# A computed minibinder against ComFB, one replacement at a time

The target is the competence protein ComFB from Bacillota, shown here as a sequence that may be one domain of it.

Target sequence: MGLLNENITKEEQNEMILANTAEELVIMTVNEVISKIDMCSCDICKLNACAIALNKLEPHYVTTTRGKLLAKIITEKMNYHTEVLVEVTKALLAVKENPLH

Starting minibinder: GKLAEKRIRERKQRKLKKFMRKLYDYAKEQGDEEKVKKVKRVMDFFDLIDFKSNREFKQLGGVIFMSLENVFYDDPKALKEIEKKKKELLNN

Folding the sequences together gives this model.
């Protein structure tokens, strides 16, 4: 599969999507925190922790690619992460105590 | 041995809880309701952890301090106190 050569034009920025921007933040946070504690870090454990945390967090849906990019930039600049960090860490501890693999 | 390690860990836990209450009060005095909520959320999470070893305290304590740094990301004075307390409690 070759490299997808995708230009970010006005039309592509307004492309209609449905995305929960909390997912990317949760995935990033799980990867960061799981490296700091003693637990299994396989994909099953990571995804189970993501699911637990996402079900405890309010979703933040966007409907355009531009909206998704803007939400990502704002999240990084505003350090909006405290709530995600707490819920992700709680989820990881729950998975640590009862892994499903 | 293990009793001494547990007592040291419990002392550090009490010091960390006291420090977080100080940050809570500091945010409250500033009238910053969002920081008050966030510190309370970190404190409530801390209260749920049953630390079973000094290694686990160091690891999860590190996550607690990371959370506090996120709350006070825009406050250099608070960040300085957070870093000082982190070194005190997590560096032997």
């Amino acid at each position: 599969m070759g490299l997808l050569n995708e230009n970010i034009t006005k039309e592509e920025q307004n492309e209609m999507i449905l995305a929960n921007t909390a997912e990317e933040l949760v995935i990033m946070t799980v990867n960061e925190v799981i490296s700091k504690i003693d637990m299994c870090s396989c994909d099953i454990c990571k995804l189970n922790a993501c699911a637990i945390a996402l079900n405890k967090l309010e979703p933040h849906y966007v409907t355009t690619t531009r909206g998704k990019l803007l939400a990502k930039i704002i999240t990084e600049k505003m350090n909006y992460h405290t709530e995600v960090l707490v819920e992700v860490t709680k989820a990881l501890l729950a998975v640590k105590e009862n892994p499903l693999h | 041995g293990k009793l001494a390690e547990k007592r040291i860990r419990e002392r550090k836990q009490r010091k960390l809880k006291k420090f977080m209450r100080k940050l809570y009060d500091y945010a409250k005095e500033q009238g910053d309701e969002e920081k008050v909520k966030k510190v309370k959320r970190v404190m409530d999470f801390f209260d749920l952890i049953d630390f079973k070893s000094n290694r686990e305290f160091k690891q999860l304590g590190g996550v607690i301090f990371m959370s506090l740094e996120n709350v006070f990301y825009d406050d250099p004075k608070a960040l300085k106190e957070i870093e000082k307390k982190k070194k005190e409690l997590l560096n032997n």

Every structure and every outcome below is computed, not measured, so whether any of these designs really binds is unknown.

## Helix 3 and helix 2 across the site

Trial 1 makes three replacements on the binder's helix 3: R55E, Q59N and N70Y. The variant is predicted to bind far more weakly than the parent, which stays as it is. In the parent, R55 forms a salt bridge with the target's D38, Q59 rests against I37 and hydrogen-bonds to D38, and N70 lies against N79, with its backbone hydrogen-bonded there too. The model finds no dependable placement for the variant, so its new contacts can't be read. R55E puts a negative charge where a positive one faced D38, a likely source of repulsion, but the trial can't divide the blame among the three.

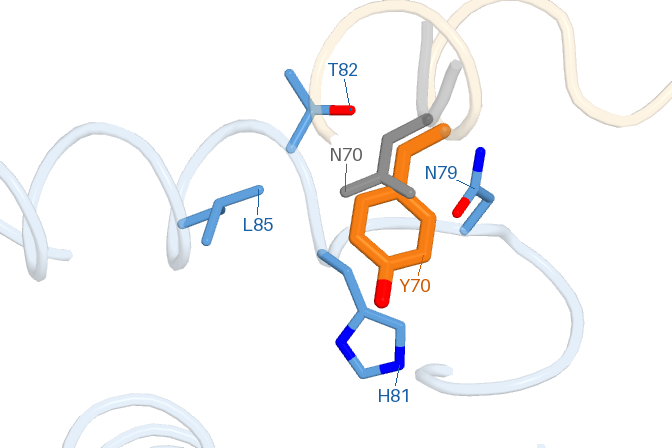
Close-up of N70Y with the target's N79, H81, T82 and L85; the old side chain is gray, the new one orange and the target's residues blue. Dashes in these pictures mark polar contacts in a single prediction; a bond that most other predictions lack is treated as absent in the text.

Trial 2 tests F45Y, in the middle of helix 2. By the model, this variant is far less likely to bind, and F45 stays. The phenylalanine lies against the target's V86, T89, K90 and L93. With tyrosine the model no longer settles on a reliable arrangement. The two side chains differ by one hydroxyl, so the probable problem is a polar group brought to a largely nonpolar patch.

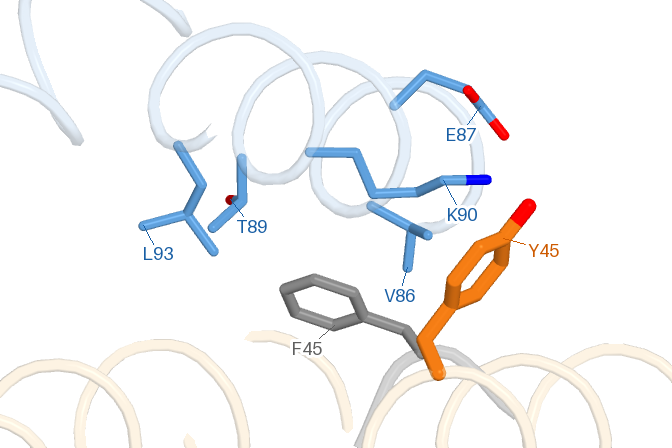
Close-up of F45Y, with the variant laid onto the earlier design's pose, beside the target's V86, E87, T89, K90 and L93.

Trial 3 tries K38L, also on helix 2. Predicted binding is about the same, and the parent keeps its lysine. K38 touches the target's T82; L38 touches both T82 and N79. Nearby, the binder's E34 gains a hydrogen bond to N79 and R41 a salt bridge with E83, while N70 loses its backbone hydrogen bond to N79 and Y73 its contact with the same residue. These gains and losses may roughly cancel, though that is only an inference.

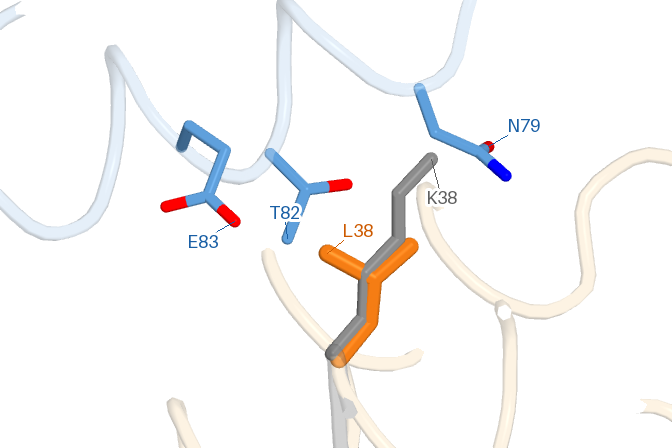
Close-up of K38L with the target's N79, T82 and E83.

## The N79 to E83 stretch

Trial 4 returns to position 70, near the end of helix 3, with N70S alone. This variant is a better predicted binder than the parent, and S70 is carried forward. N70 had lain against the target's N79 and hydrogen-bonded to it through its backbone. S70 turns instead to T82, with hydrogen bonds to both its side chain and its backbone. The binder's V63 loses its contact with L85 along the way. A small polar side chain probably suits this polar spot, and here the single replacement isolates the effect.

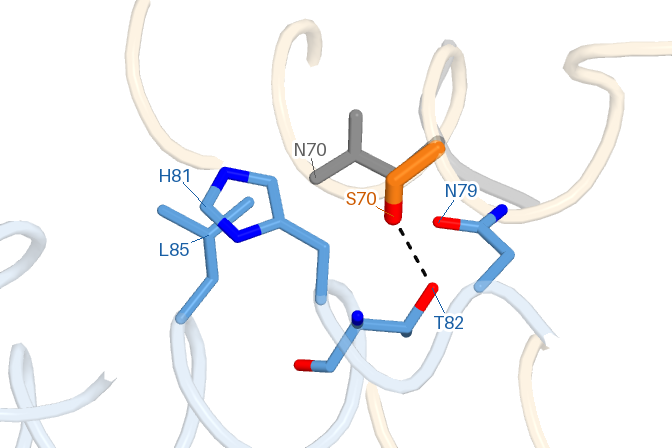
Close-up of N70S with the target's N79, H81, T82 and L85.

Trial 5 goes back to helix 2 with K38N. The model predicts stronger binding, so N38 joins S70 in the parent. Before the replacement, K38 hydrogen-bonds to the backbone of the target's N79 and lies against T82 and E83. Afterwards, N38 keeps only the T82 contact. The binder's R41 gains contact with V86 but gives up a salt bridge with E87. On this count the interface loses more than it gains, so the contacts don't explain the improvement.

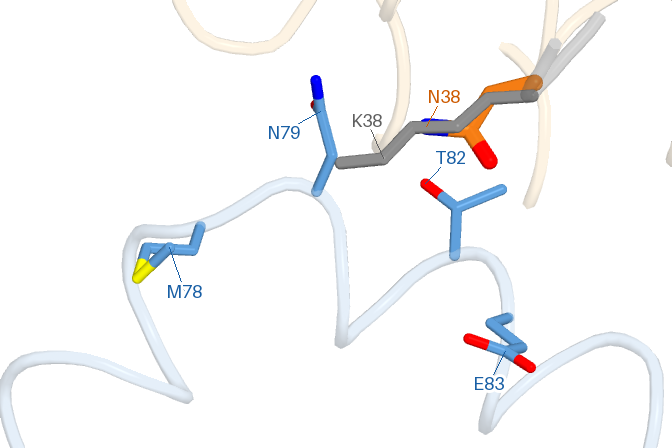
Close-up of K38N with the target's M78, N79, T82 and E83.

## Position 60 and its surroundings

Trial 6 replaces a leucine on helix 3: L60H. The variant is predicted to bind more weakly, and L60 remains. L60 rests against the target's L93. H60 still does, and reaches I37 as well; elsewhere, the binder's K52 gains a salt bridge with E97 and V63 a contact with V33, while S70 no longer lies against T82. More contacts do not bring a better prediction here. Histidine is more polar than leucine, which may be a poor match for nonpolar I37 and L93.

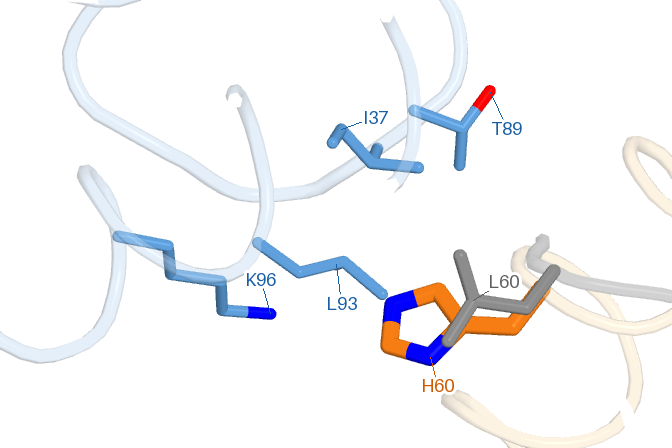
Close-up of L60H with the target's I37, T89, L93 and K96.

Trial 7 combines K22E on helix 1, N38L on helix 2 and V71A on helix 3. It is a poorer predicted binder than the parent, and none of the three is kept. Position 22 has no steady contact with the target in either version. L38 touches N79, T82 and E83, where N38 touched only T82. A71 keeps the T82 contact that V71 had and adds a backbone hydrogen bond to it. R41 regains its salt bridge with E87, and S67 gains a backbone hydrogen bond to T82. Against this, Q59 loses its hydrogen bond to the backbone of D38, and the binder's E34 now sits near the target's E83. Those two negative charges may repel, but the trial doesn't show which replacement costs most.

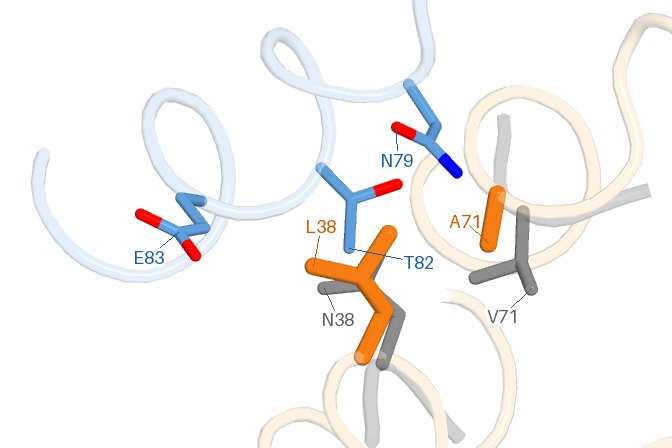
Close-up of N38L and V71A with the target's N79, T82 and E83.

Trial 8 tests a closer relative at position 60: L60M. Predicted binding is again weaker, and leucine stays. Both side chains are nonpolar, and both rest against the target's L93. No other contact changes, so the contacts give no reason for the drop. What the trial does show is that, by the model, a nonpolar side chain of similar size is not automatically an equal substitute.

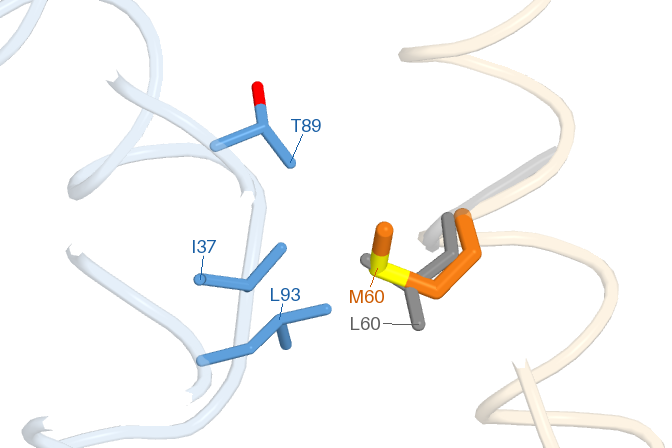
Close-up of L60M with the target's I37, T89 and L93.

Trial 9 brings together E34L on helix 2 with Q59R and S70Y on helix 3. The combination is predicted to weaken binding by a large margin, and the parent is unchanged. E34 had only a slight contact with the target's N79, and L34 has no steady one. Q59 had rested against K36 and I37 and hydrogen-bonded to D38; R59 keeps only K36. S70 had bonded to T82, whereas Y70 moves to H81 and L85. L60 gains I37 and S67 gains a backbone hydrogen bond to T82, while M66 loses K36. One likely cost is the positive R59 lying against the positive K36, though the three effects can't be separated.

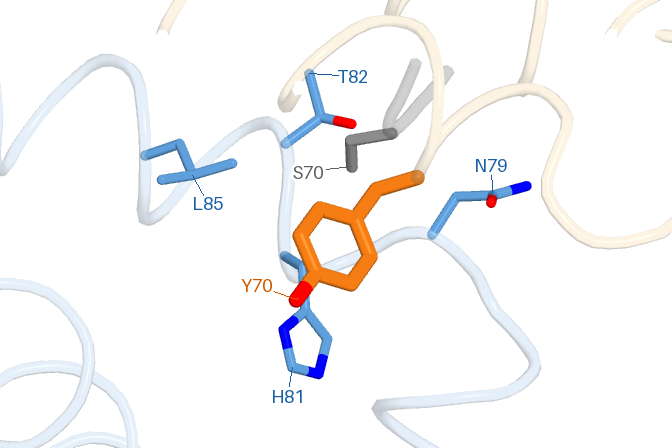
Close-up of S70Y with the target's N79, H81, T82 and L85.

Trial 10 shortens position 60 with L60A. By the model, the variant is far less likely to bind, and L60 is kept once more. The leucine's contact with the target's L93 can't be compared with a new one, because the model offers no dependable placement for the variant. Alanine is nonpolar too, but much smaller, so lost bulk against L93 is the plausible reason.

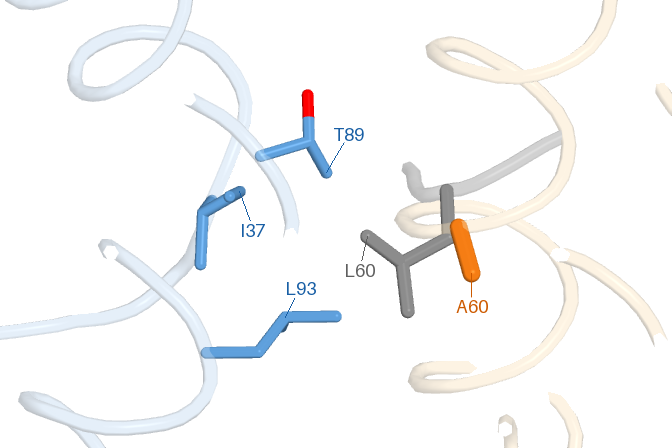
Close-up of L60A with the target's I37, T89 and L93.

## Position 45 and the ends of helix 3

Trial 11 makes three replacements: F45L on helix 2, V71A on helix 3 and Y73K in the loop that follows. Together they are predicted to strengthen binding, and all three enter the parent. L45 keeps the target's V86, T89 and K90 but gives up L93. V71 had rested against T82; A71 instead makes backbone hydrogen bonds to N79 and T82. Y73 had grazed K77 and N79, and K73 now grazes E76 and N79. Elsewhere, N38 hydrogen-bonds to the backbone of N79, R41 forms a salt bridge with E83, and L48 reaches K90. The positive K73 near the negative E76 may help a little, but no single replacement can claim the gain.

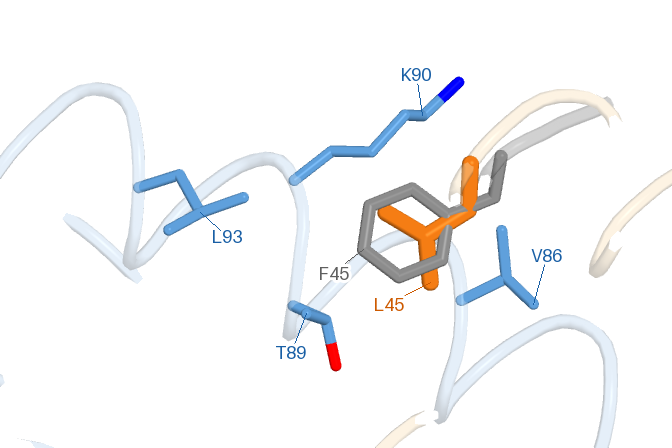
Close-up of F45L with the target's V86, T89, K90 and L93.

Trial 12 pairs the reverse change, L45F, with R55L and E56D at the start of helix 3. The result is a poorer predicted binder, and the parent keeps L45, R55 and E56. F45 recovers the contact with the target's L93. But R55 loses its salt bridge with D38, E56 loses its own with K96, and neither replacement makes a steady contact. S70 gains a hydrogen bond to the backbone of T82, while Q59 loses a hydrogen bond to D38, L60 loses I37 and S67 loses L85. The two missing charge pairs are the likeliest cost, although L45F is not tested alone.

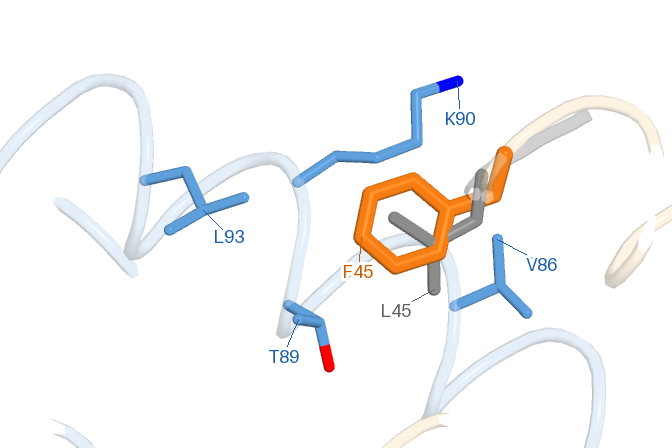
Close-up of L45F with the target's V86, T89, K90 and L93.

Trial 13 changes only A71H, near the end of helix 3. Predicted binding is far weaker, and A71 stays. In the parent, the backbone at A71 hydrogen-bonds to the target's N79 and T82. In the variant those bonds are gone, H71 makes only a slight contact with M78, and the binder is placed differently on the target. Histidine is much larger than alanine, and may not fit where the backbone comes this close.

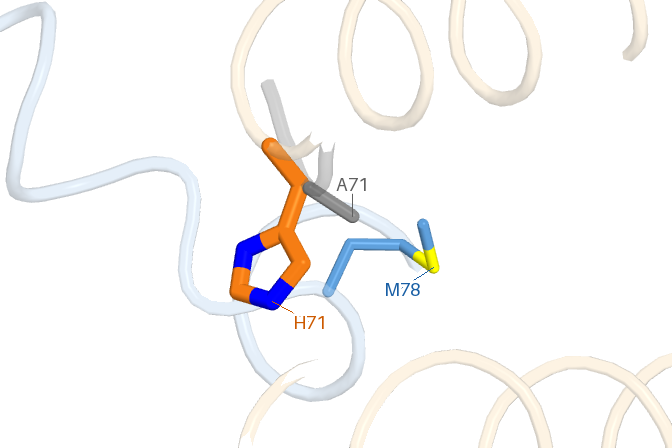
Close-up of A71H, with the old binder laid onto the new pose, beside the target's M78.

Trial 14 tries E34V and R41Q on helix 2 together with A71G on helix 3. The model sees practically no difference in binding, and the parent is retained. V34, like E34, has only a slight contact, now with N79 as well as M78. Q41 still lies against the target's E83 and V86 but loses R41's salt bridge with E83. G71 keeps both backbone hydrogen bonds. The binder's K37 picks up a salt bridge with E83, which may offset the one lost at position 41. N38 switches from the backbone of N79 to its side chain, S70 gains a backbone hydrogen bond to T82, and M66 and S67 both lose L85.

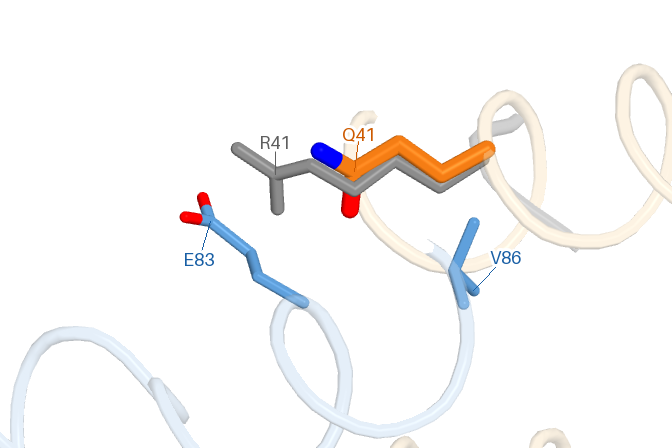
Close-up of R41Q with the target's E83 and V86.

Trial 15 joins L45V on helix 2, I49W in the loop after it and A71L on helix 3. This set is predicted to bind much more weakly than the parent, which again stands. L45 had covered the target's V86, T89 and K90, I49 had rested against L93, and A71 had made its two backbone hydrogen bonds. The variant has no trustworthy placement, so the fate of these contacts is unknown. W49 and L71 both add bulk, which may be hard to accommodate, but the trial can't say which replacement matters most.

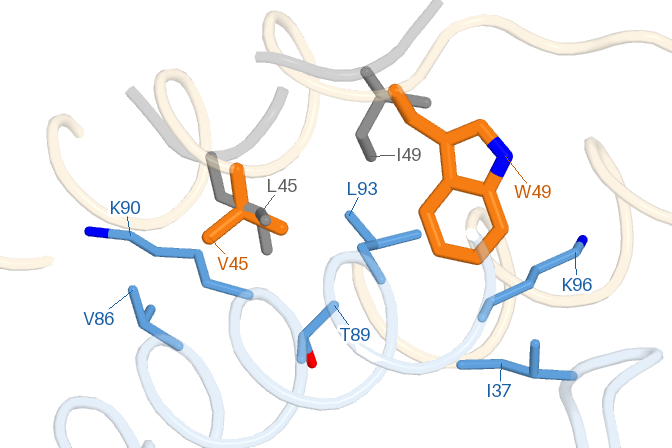
Close-up of L45V and I49W with the target's I37, V86, T89, K90, L93 and K96.

## The L85 side of helix 3

Trial 16 replaces a small residue on helix 3: S67R. The variant is a far poorer predicted binder, and S67 remains. S67 lies against the target's L85. R67 instead touches T75, M78 and Y80, and the whole binder shifts to a different placement. A long, charged side chain probably can't take the place of a small one beside nonpolar L85.

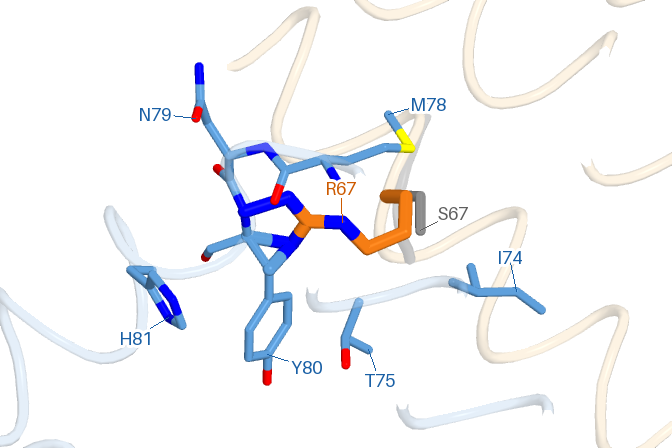
Close-up of S67R, with the old binder laid onto the new pose, beside the target's I74, T75, M78, N79, Y80 and H81.

Trial 17 makes a mild change one position earlier: M66L. Predicted binding is essentially unchanged, and the parent keeps its methionine. M66 rests against the target's E32, K36 and L85; L66 keeps K36 and L85 and loses E32. Exchanging one nonpolar side chain for another of similar size probably leaves the main contact with L85 intact.

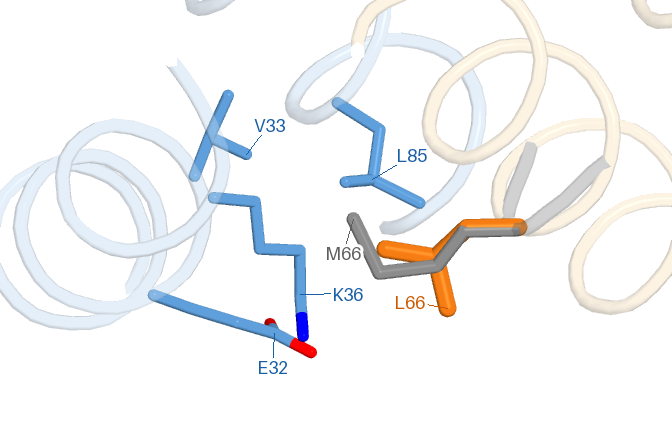
Close-up of M66L with the target's E32, V33, K36 and L85.

The best design overall is therefore the parent that emerges from trial 11. It differs from the start by K38N, F45L, N70S, V71A and Y73K, and is predicted to bind far more tightly than the starting design.

Final design: GKLAEKRIRERKQRKLKKFMRKLYDYAKEQGDEEKVKNVKRVMDLFDLIDFKSNREFKQLGGVIFMSLESAFKDDPKALKEIEKKKKELLNN

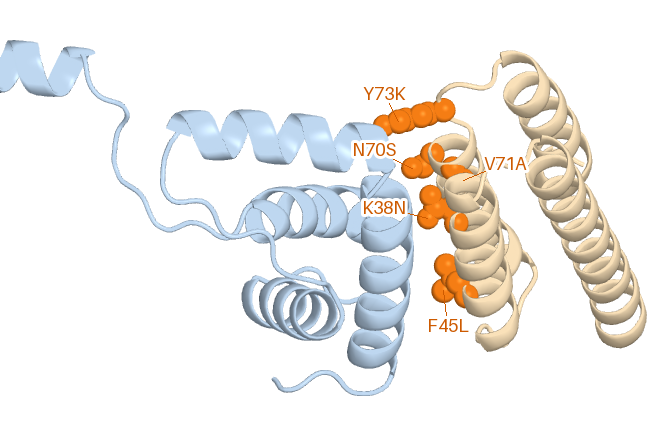
The whole final complex, with the target pale blue, the binder pale orange and the side chains that differ from the start shown as orange spheres.

## What this target wants from a binder

The predictions favor a nonpolar core set against the target's I37, L85, V86, T89 and L93. Position 60 is the clearest case: leucine is preferred over histidine, methionine and alanine, each tested alone, and alanine fares worst. Position 45 also calls for a nonpolar side chain. Tyrosine alone is strongly disfavored there, while leucine arrives in a favorable combination, so its advantage over phenylalanine isn't isolated. Position 66 accepts methionine or leucine.

Where helix 3 meets N79 and T82, the predictions favor small residues. Serine at position 70 improves on asparagine by itself, and tyrosine appears there only in combinations that fare far worse. Alanine at 71 leaves room for backbone hydrogen bonds; glycine keeps them in a neutral combination, and histidine is strongly disfavored. Serine at 67 should not give way to arginine. At position 38, asparagine is favored over lysine, for reasons the contacts leave open.

Around this core, it seems wise to keep opposite charges paired: R55 with D38, and E56 with K96. Q59, which hydrogen-bonds to D38, also looks worth keeping. Support for these three is less direct, because they were changed only alongside other residues. R41 looks more negotiable, since glutamine appears there in a combination with no predicted loss.

The things to avoid, by these predictions, are polar groups against the nonpolar patch, bulk where helix 3 runs close to the target, and the assumption that more contacts mean a better binder.